# Side-chain chemistry at a nanobody interface with a DUF1499 protein

A surface that mixes carboxylates with nonpolar side chains sets a binder two tasks: it must cover the nonpolar groups, and it must compensate any charged group that it strips of water. The largely helical site studied here, on a DUF1499 domain-containing protein from *Rubritalea*, posed this problem for a 125-residue nanobody. All structures and effects on binding were computed, so they are plausible guesses rather than measurements.

Target sequence: MLSLKLLAVWSHTRYTAHGVVDGKLAPNNLSPNSVCSEGETANIAPLAAEHVDSWENLQDAVESLSGRFILTEVNYLHAVFRTPLLGFEEDFEARYDKEAGCIHLRSASRVGFSDMGSNAKRVESLKRLVE

Starting nanobody: QVQLVESGGGVVQTGDSLMLSCTVSGHTVSTVTTGWFRQTPRKQREFVAAIIGFTDITIYGNSVKGRFTVSRDNAKNMVYLRMNSLKPEDTAVYFCAVSLSGGRIRRGPEYYDYWGQGTQVTVSS

Co-folded model of the target and the binder:
């Protein structure tokens, strides 16, 4: 318990957000501690942007679930969440594809081997609030 | 049969605070999203704030964030809008509205199913 807490604190100093490379979010991590909607390893669906304010609603949802914004651009955002109990920091990224009418999502742990489903749960909570 | 009645509007000075109330009947306030909108004669209704049903999540329009607070009293079946640091630009008719799509963040007036009659707020310089 104490050693996991120290590892969680260490996650606060790591940088793992990849941004947009060649027009897309990064694929999933090799470890089972990420979810992503684009690339060859995609394992979640993108968020449908059916409403004119879907991108703004996502930002509200991120803030309401205690996400801390690192970078917010017209078609890209990066926010950090902390897992409950131990406080591991995880990177959430979204890429708004206006032409395709969707928002691509990536949520990934900075440290550890497994996220115990935390990234997938976060994405589902965000989607539920916005869709 | 949902009915919404706003109260608490009036004339105040720049920098003052004011609290609006919305009495909700015909539905349980904790299961619906209750929003506040405002309108001036020349403009479309502007989203002000909302408290999301089934949650304690609150959201705010950019022009009021940090100054206004929305809250809900489940026992009285009422929703409040506390407006601090009021500016002349806040002058408008304020409407309470309910969306039966609880649990979802919705800013657009088109997502709200029931509307009150509105209460005037006037902020003098």
């Amino acid at each position: 318990m104490l050693s996991l807490k120290l590892l969680a604190v260490w996650s606060h100093t790591r940088y793992t957000a990849h941004g947009v490379v060649d027009g897309k979010l990064a694929p999933n991590n090799l470890s089972p501690n990420s979810v992503c909607s684009e690339g060859e390893t995609a394992n979640i669906a993108p968020l449908a942007a059916e409403h004119v304010d879907s991108w703004e609603n996502l930002q509200d949802a991120v803030e309401s679930l205690s996400g801390r914004f690192i970078l917010t651009e017209v078609n890209y955002l990066h926010a950090v969440f902390r897992t409950p109990l131990l406080g591991f920091e995880e990177d959430f990224e979204a890429r708004y594809d206006k032409e395709a009418g969707c928002i691509h999502l990536r949520s990934a742990s900075r440290v550890g081997f497994s996220d115990m489903g935390s990234n997938a749960k976060r994405v589902e909570s965000l989607k539920r609030l916005v869709e | 049969q949902v009915q919404l009645v706003e109260s608490g509007g009036g004339v105040v000075q720049t920098g003052d605070s004011l609290m609006l109330s919305c009495t909700v009947s015909g539905h349980t306030v904790s299961t619906v999203t209750t929003g506040w909108f405002r309108q001036t004669p020349r403009k479309q209704r502007e989203f002000v704030a909302a408290i999301i049903g089934f949650t304690d999540i609150t959201i705010y329009g950019n022009s009021v964030k940090g100054r206004f607070t929305v809250s809900r009293d489940n026992a009285k079946n009422m929703v409040y809008l506390r407006m601090n640091s009021l500016k002349p630009e806040d002058t408008a008719v304020y409407f309470c509205a309910v969306s039966l799509s609880g649990g979802r963040i919705r800013r657009g007036p088109e997502y709200y199913d029931y509307w009150g009659q509105g209460t005037q707020v006037t902020v003098s310089s």

Numbering is sequential along each chain and follows no antibody scheme. Each mutant was built on and compared with the template, the best design up to that point. All swaps were in the nanobody.

## 1. I57H

The CDR2 swap I57H was predicted to impair binding. Isoleucine had rested against the target's S64 and L129, whereas the mutant could not be placed reliably. A polar imidazole was probably a poor substitute for an aliphatic group beside leucine. The starting design remained the template.

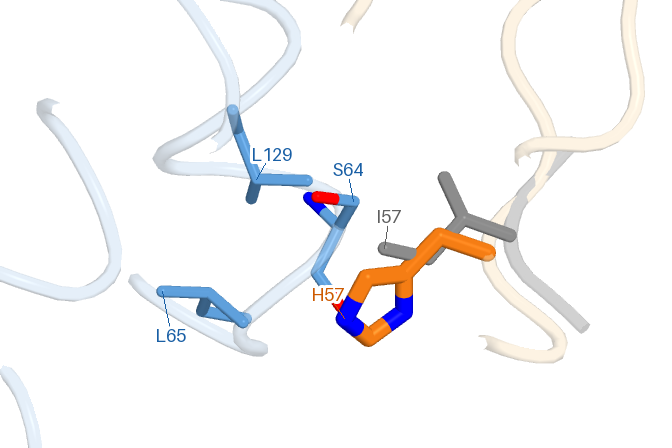
I57H near target S64, L65 and L129, with the old side chain gray, the new one orange and target residues blue. The close-ups each come from a single predicted structure, whose polar contacts are dashed; the description keeps to bonds found in a majority of the models.

## 2. R107G

With R107G, in CDR3, predicted binding was reduced. The arginine had formed a salt bridge with the target's D60, which glycine cannot do, and the docking became uncertain. Added loop flexibility may also have contributed. The swap was dropped.

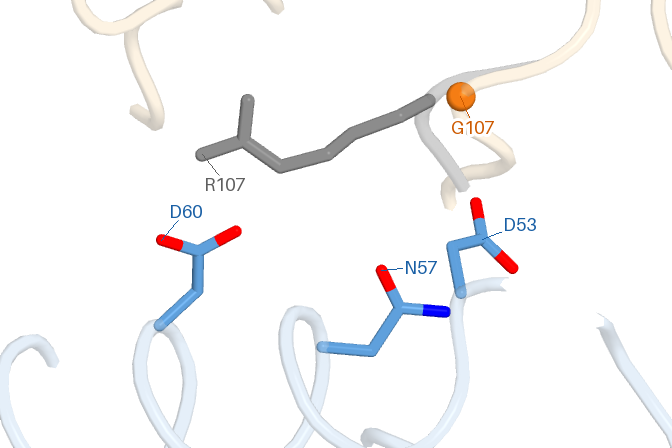
R107G, laid onto the template's pose, with target D53, N57 and D60.

## 3. R106K

R106K, also in CDR3, was predicted to destabilize the complex. R106 had hydrogen-bonded to the backbone of target V130 and E131; with lysine, no dependable arrangement emerged. Since the charge was retained, the reach or multiple donors of the guanidinium group presumably mattered. Arginine stayed.

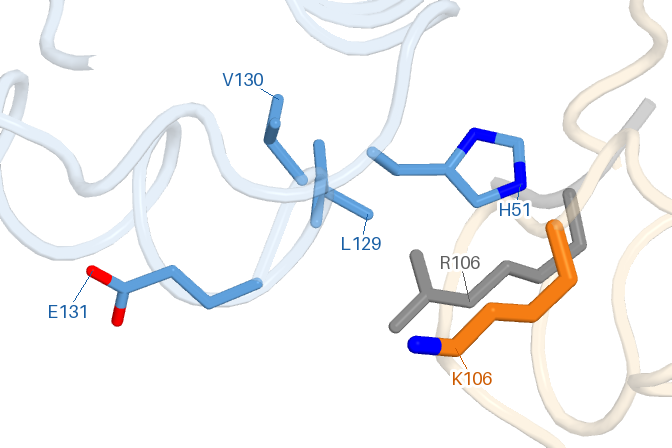
R106K with target H51, L129, V130 and E131.

## 4. R104Q and R106Y

The CDR3 double mutant R104Q/R106Y was predicted to bind worse. R104 had lain against target E131 and bonded to its backbone, next to the bonds made by R106. The mutant lacked both positive charges, and its position was unresolved. Neither swap could be blamed individually, and neither was kept.

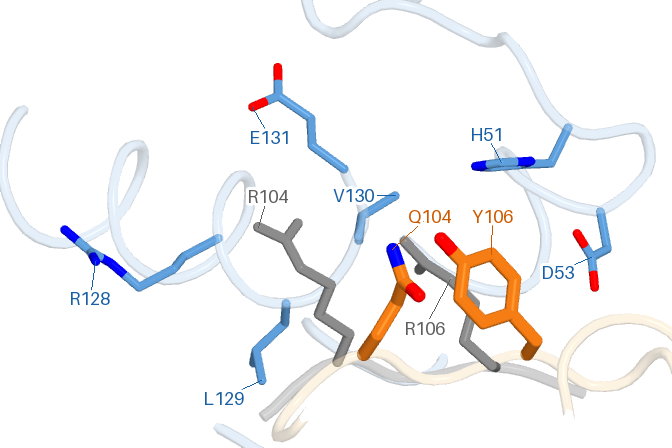
R104Q and R106Y, laid onto the template's pose, with target H51, D53 and R128 to E131.

## 5. S99N

Predicted binding was improved by S99N, in CDR3. Neither serine nor asparagine touched the target consistently, so direct contacts did not explain the result. The nanobody's R106, however, gained packing and a hydrogen bond with target H51, perhaps through a shift in the loop. This mutant became the template.

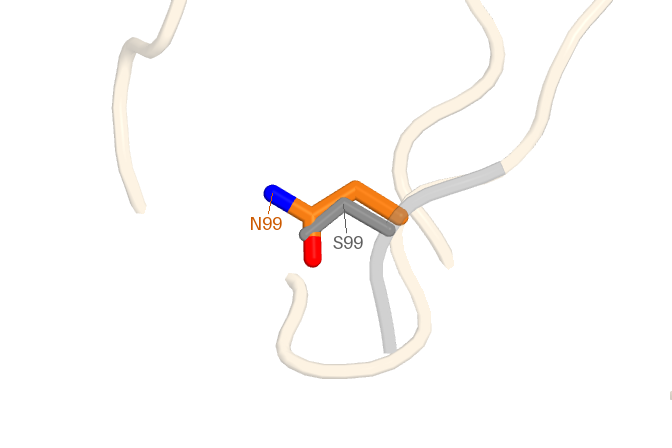
S99N, with no target residue close enough to be drawn.

## 6. R104K and G108R

Together, the CDR3 swaps R104K and G108R were predicted to stabilize the complex greatly. K104 preserved the contacts with target E131 and added a hydrogen bond to the backbone of R128. Where glycine had made no lasting contact, R108 lay against target D53 and formed a salt bridge with it. The nanobody's Y111 also gained packing and a hydrogen bond with D53, while R106 stopped packing on H51.

Pairing a previously unengaged carboxylate was a plausible source of the gain, but the swaps were not made separately. Both entered the template.

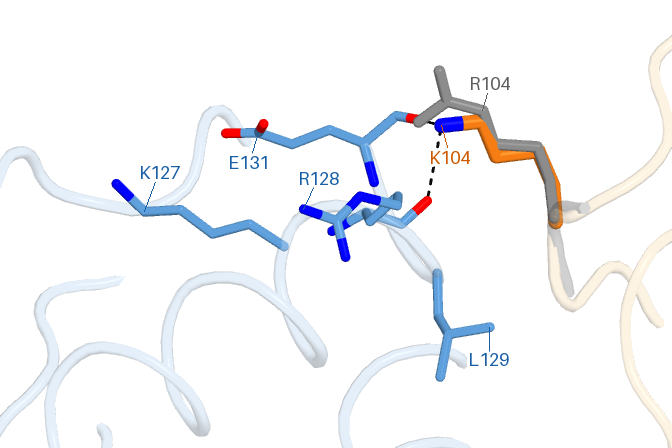
R104K with target K127, R128, L129 and E131.

## 7. I105D and R106N

Combining I105D with R106N in CDR3 was predicted to impair binding severely. I105 had nestled against target D60, A61 and L129, with hydrogen bonds involving the backbone to N57 and L129. R106 had bonded to target H51 and the V130 backbone. The mutant had no credible docking. Aspartate would bring negative charge to a partly nonpolar patch beside D60, and asparagine lacks arginine's reach, so either could have been responsible. Both were discarded.

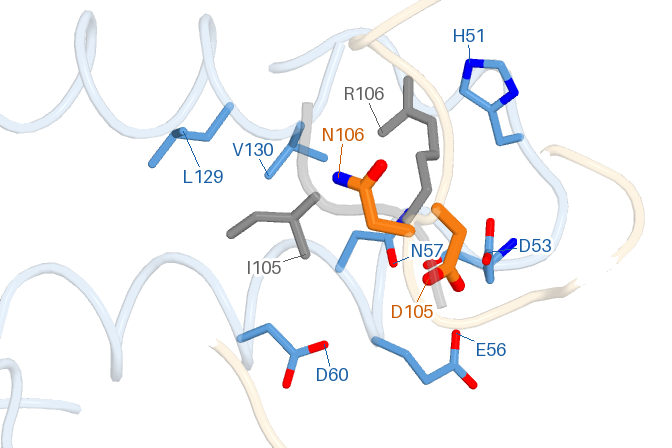
I105D and R106N, laid onto the template's pose, with target residues including N57, D60, L129 and V130.

## 8. Y111R

The CDR3 mutant Y111R was predicted to bind better. Tyrosine had contacted target H51 and D53, with a hydrogen bond to the latter. Arginine still lay against H51 but formed a salt bridge with D53, probably a better match for the carboxylate. The nanobody's R106 lost its bond to H51, and R108 gave up its salt bridge with D53, pairing with target E56 in the updated model. Y111R was carried forward.

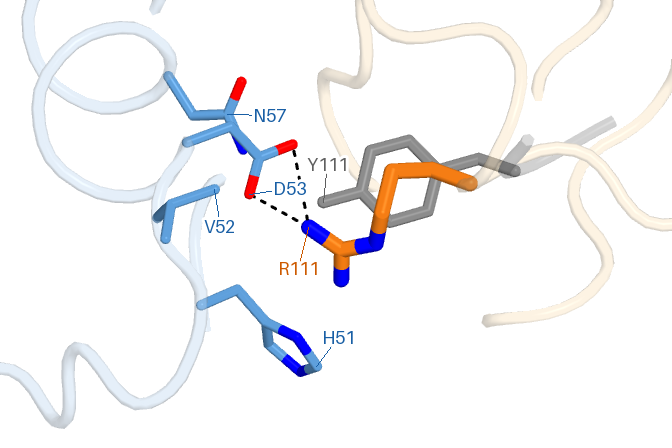
Y111R with target H51, V52, D53 and N57.

## 9. R108S and R111W

Predicted binding fell sharply when R108S was joined with R111W. Serine hydrogen-bonded to target D53 and tryptophan still covered H51, but the salt bridges to E56 and D53 were gone. The nanobody's I105 gained packing on target N57. Neutral contacts apparently could not replace the ion pairs, although each swap's share was unknown. The template was retained.

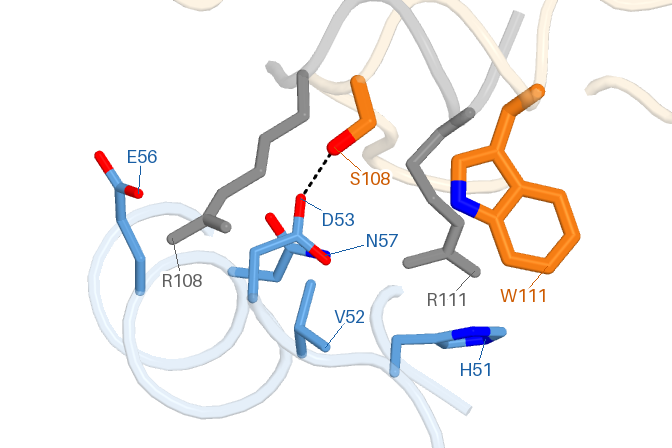
R108S and R111W with target H51, V52, D53, E56 and N57.

## 10. G103R

G103R, in CDR3, was predicted to destabilize the complex. Glycine had only grazed target R128 and L129. The new arginine pressed against R128, bringing like charges together, and repulsion probably outweighed the added contact. Glycine was kept.

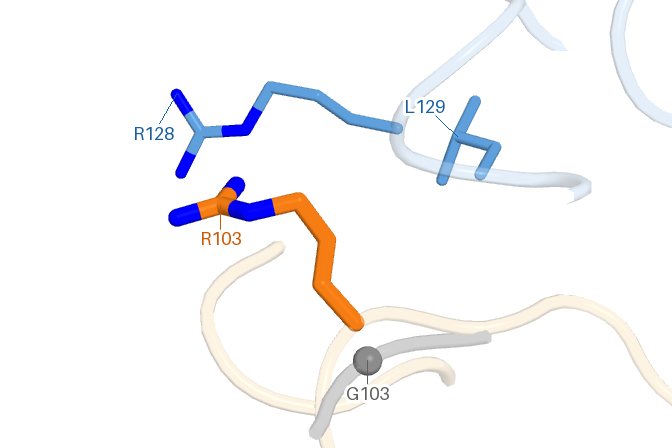
G103R with target R128 and L129.

## 11. I105N

The single swap I105N greatly reduced predicted binding. In place of isoleucine's fit against target D60, A61 and L129, the model offered no trustworthy complex. Asparagine is neutral and similar in size, which suggested that losing nonpolar character was damaging even without the charge introduced in mutant 7. The swap was rejected.

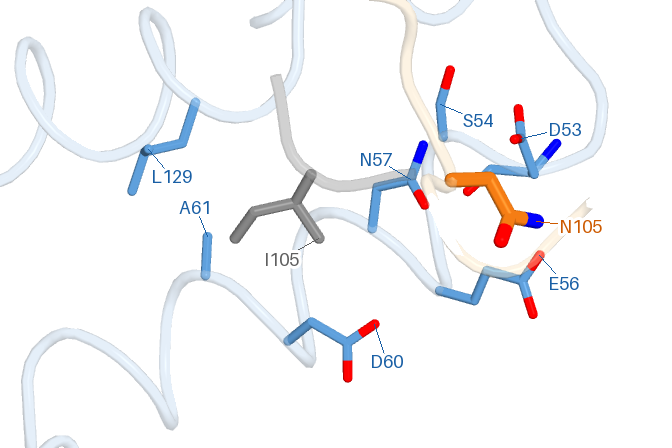
I105N, laid onto the template's pose, with target residues including N57, D60, A61 and L129.

## 12. R106G and R107Y

A mutant carrying R106G and R107Y was predicted to bind far worse. These swaps removed the side chains that had bonded to the target's V130 backbone and paired with D60, and the nanobody's placement became doubtful. This comparison alone could not separate their effects. The template was unchanged.

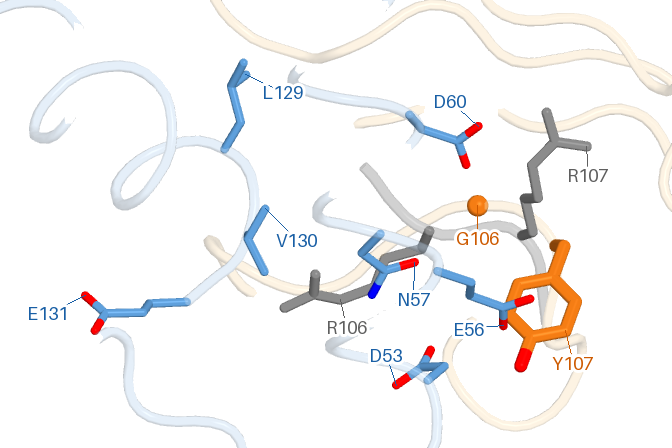
R106G and R107Y, laid onto the template's pose, with target residues including D60, L129, V130 and E131.

## 13. R111K

R111K was predicted to impair binding substantially. Arginine had rested on target H51 and paired with D53, whereas lysine hardly reached either. The nanobody's R108 regained its salt bridge with D53, evidently without compensating. The longer side chain and flat guanidinium group of arginine probably let it serve both neighbours, and it was retained.

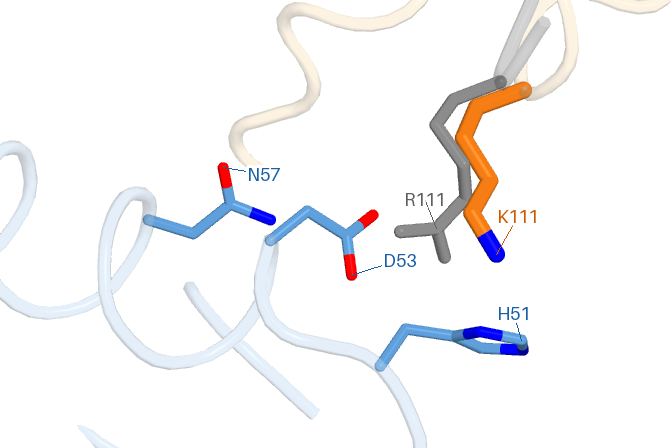
R111K with target H51, D53 and N57.

## 14. R107Y

On its own, R107Y was predicted to destabilize the complex strongly. Arginine had both packed against and paired with target D60; tyrosine left the binding mode undefined. This swap was thus sufficient for a large loss without R106G. Together with R107G, it suggested that D60 needed a cationic partner. It was not adopted.

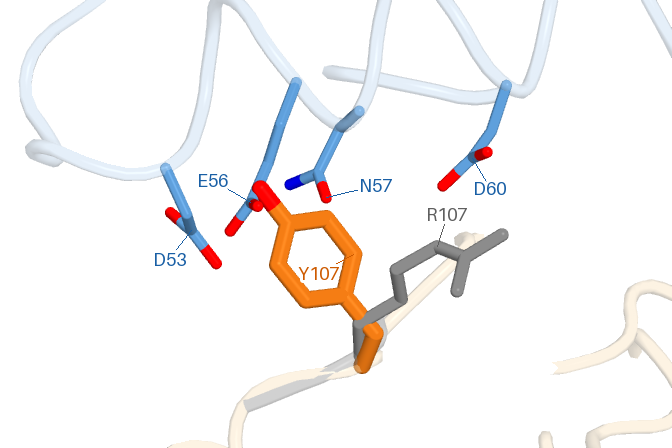
R107Y, laid onto the template's pose, with target D53, E56, N57 and D60.

## 15. R108Y

For R108Y, predicted binding was reduced. Tyrosine stayed against target D53 and also touched V52, but the salt bridge with E56 was lost. Added packing elsewhere, by nanobody I59 on target D60 and I105 on N57, apparently did not make up for that ion pair. Arginine remained.

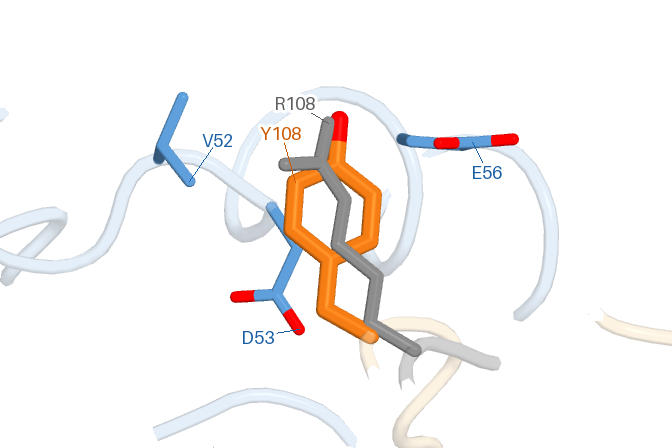
R108Y with target V52, D53 and E56.

## What the predictions favor at this site

The best design was mutant 8, which carried S99N, R104K, G108R and Y111R. It had a confidently modelled interface and was predicted to bind far better than the starting nanobody.

Final nanobody: QVQLVESGGGVVQTGDSLMLSCTVSGHTVSTVTTGWFRQTPRKQREFVAAIIGFTDITIYGNSVKGRFTVSRDNAKNMVYLRMNSLKPEDTAVYFCAVNLSGGKIRRRPERYDYWGQGTQVTVSS

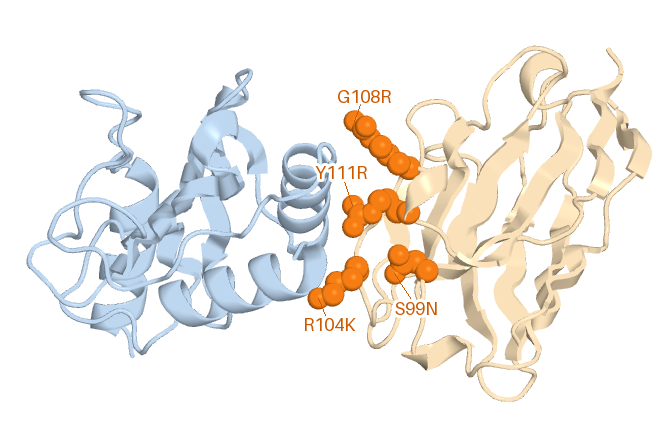
The final complex, with the target pale blue, the nanobody pale orange and the side chains that differ from the start as orange spheres.

The predictions favored arginines facing the target's acidic stretch: R107 for D60, R108 for E56, and R111 for D53 and H51. Framework K65 paired with target E63 but was never varied. Aliphatic side chains were preferred beside target L129, where I57 also met S64 and I105 also met D60 and A61. Along the backbone of target R128 to E131, the favored donors were K104 and R106. N99 helped without a steady contact of its own.

The swaps to avoid were polar replacements for either isoleucine, neutral replacements for the arginines that paired with carboxylates, and lysine at 106 or 111. Positive charge was useful only where it found a suitable partner: at nanobody position 103, facing target R128, the predictions preferred glycine to arginine.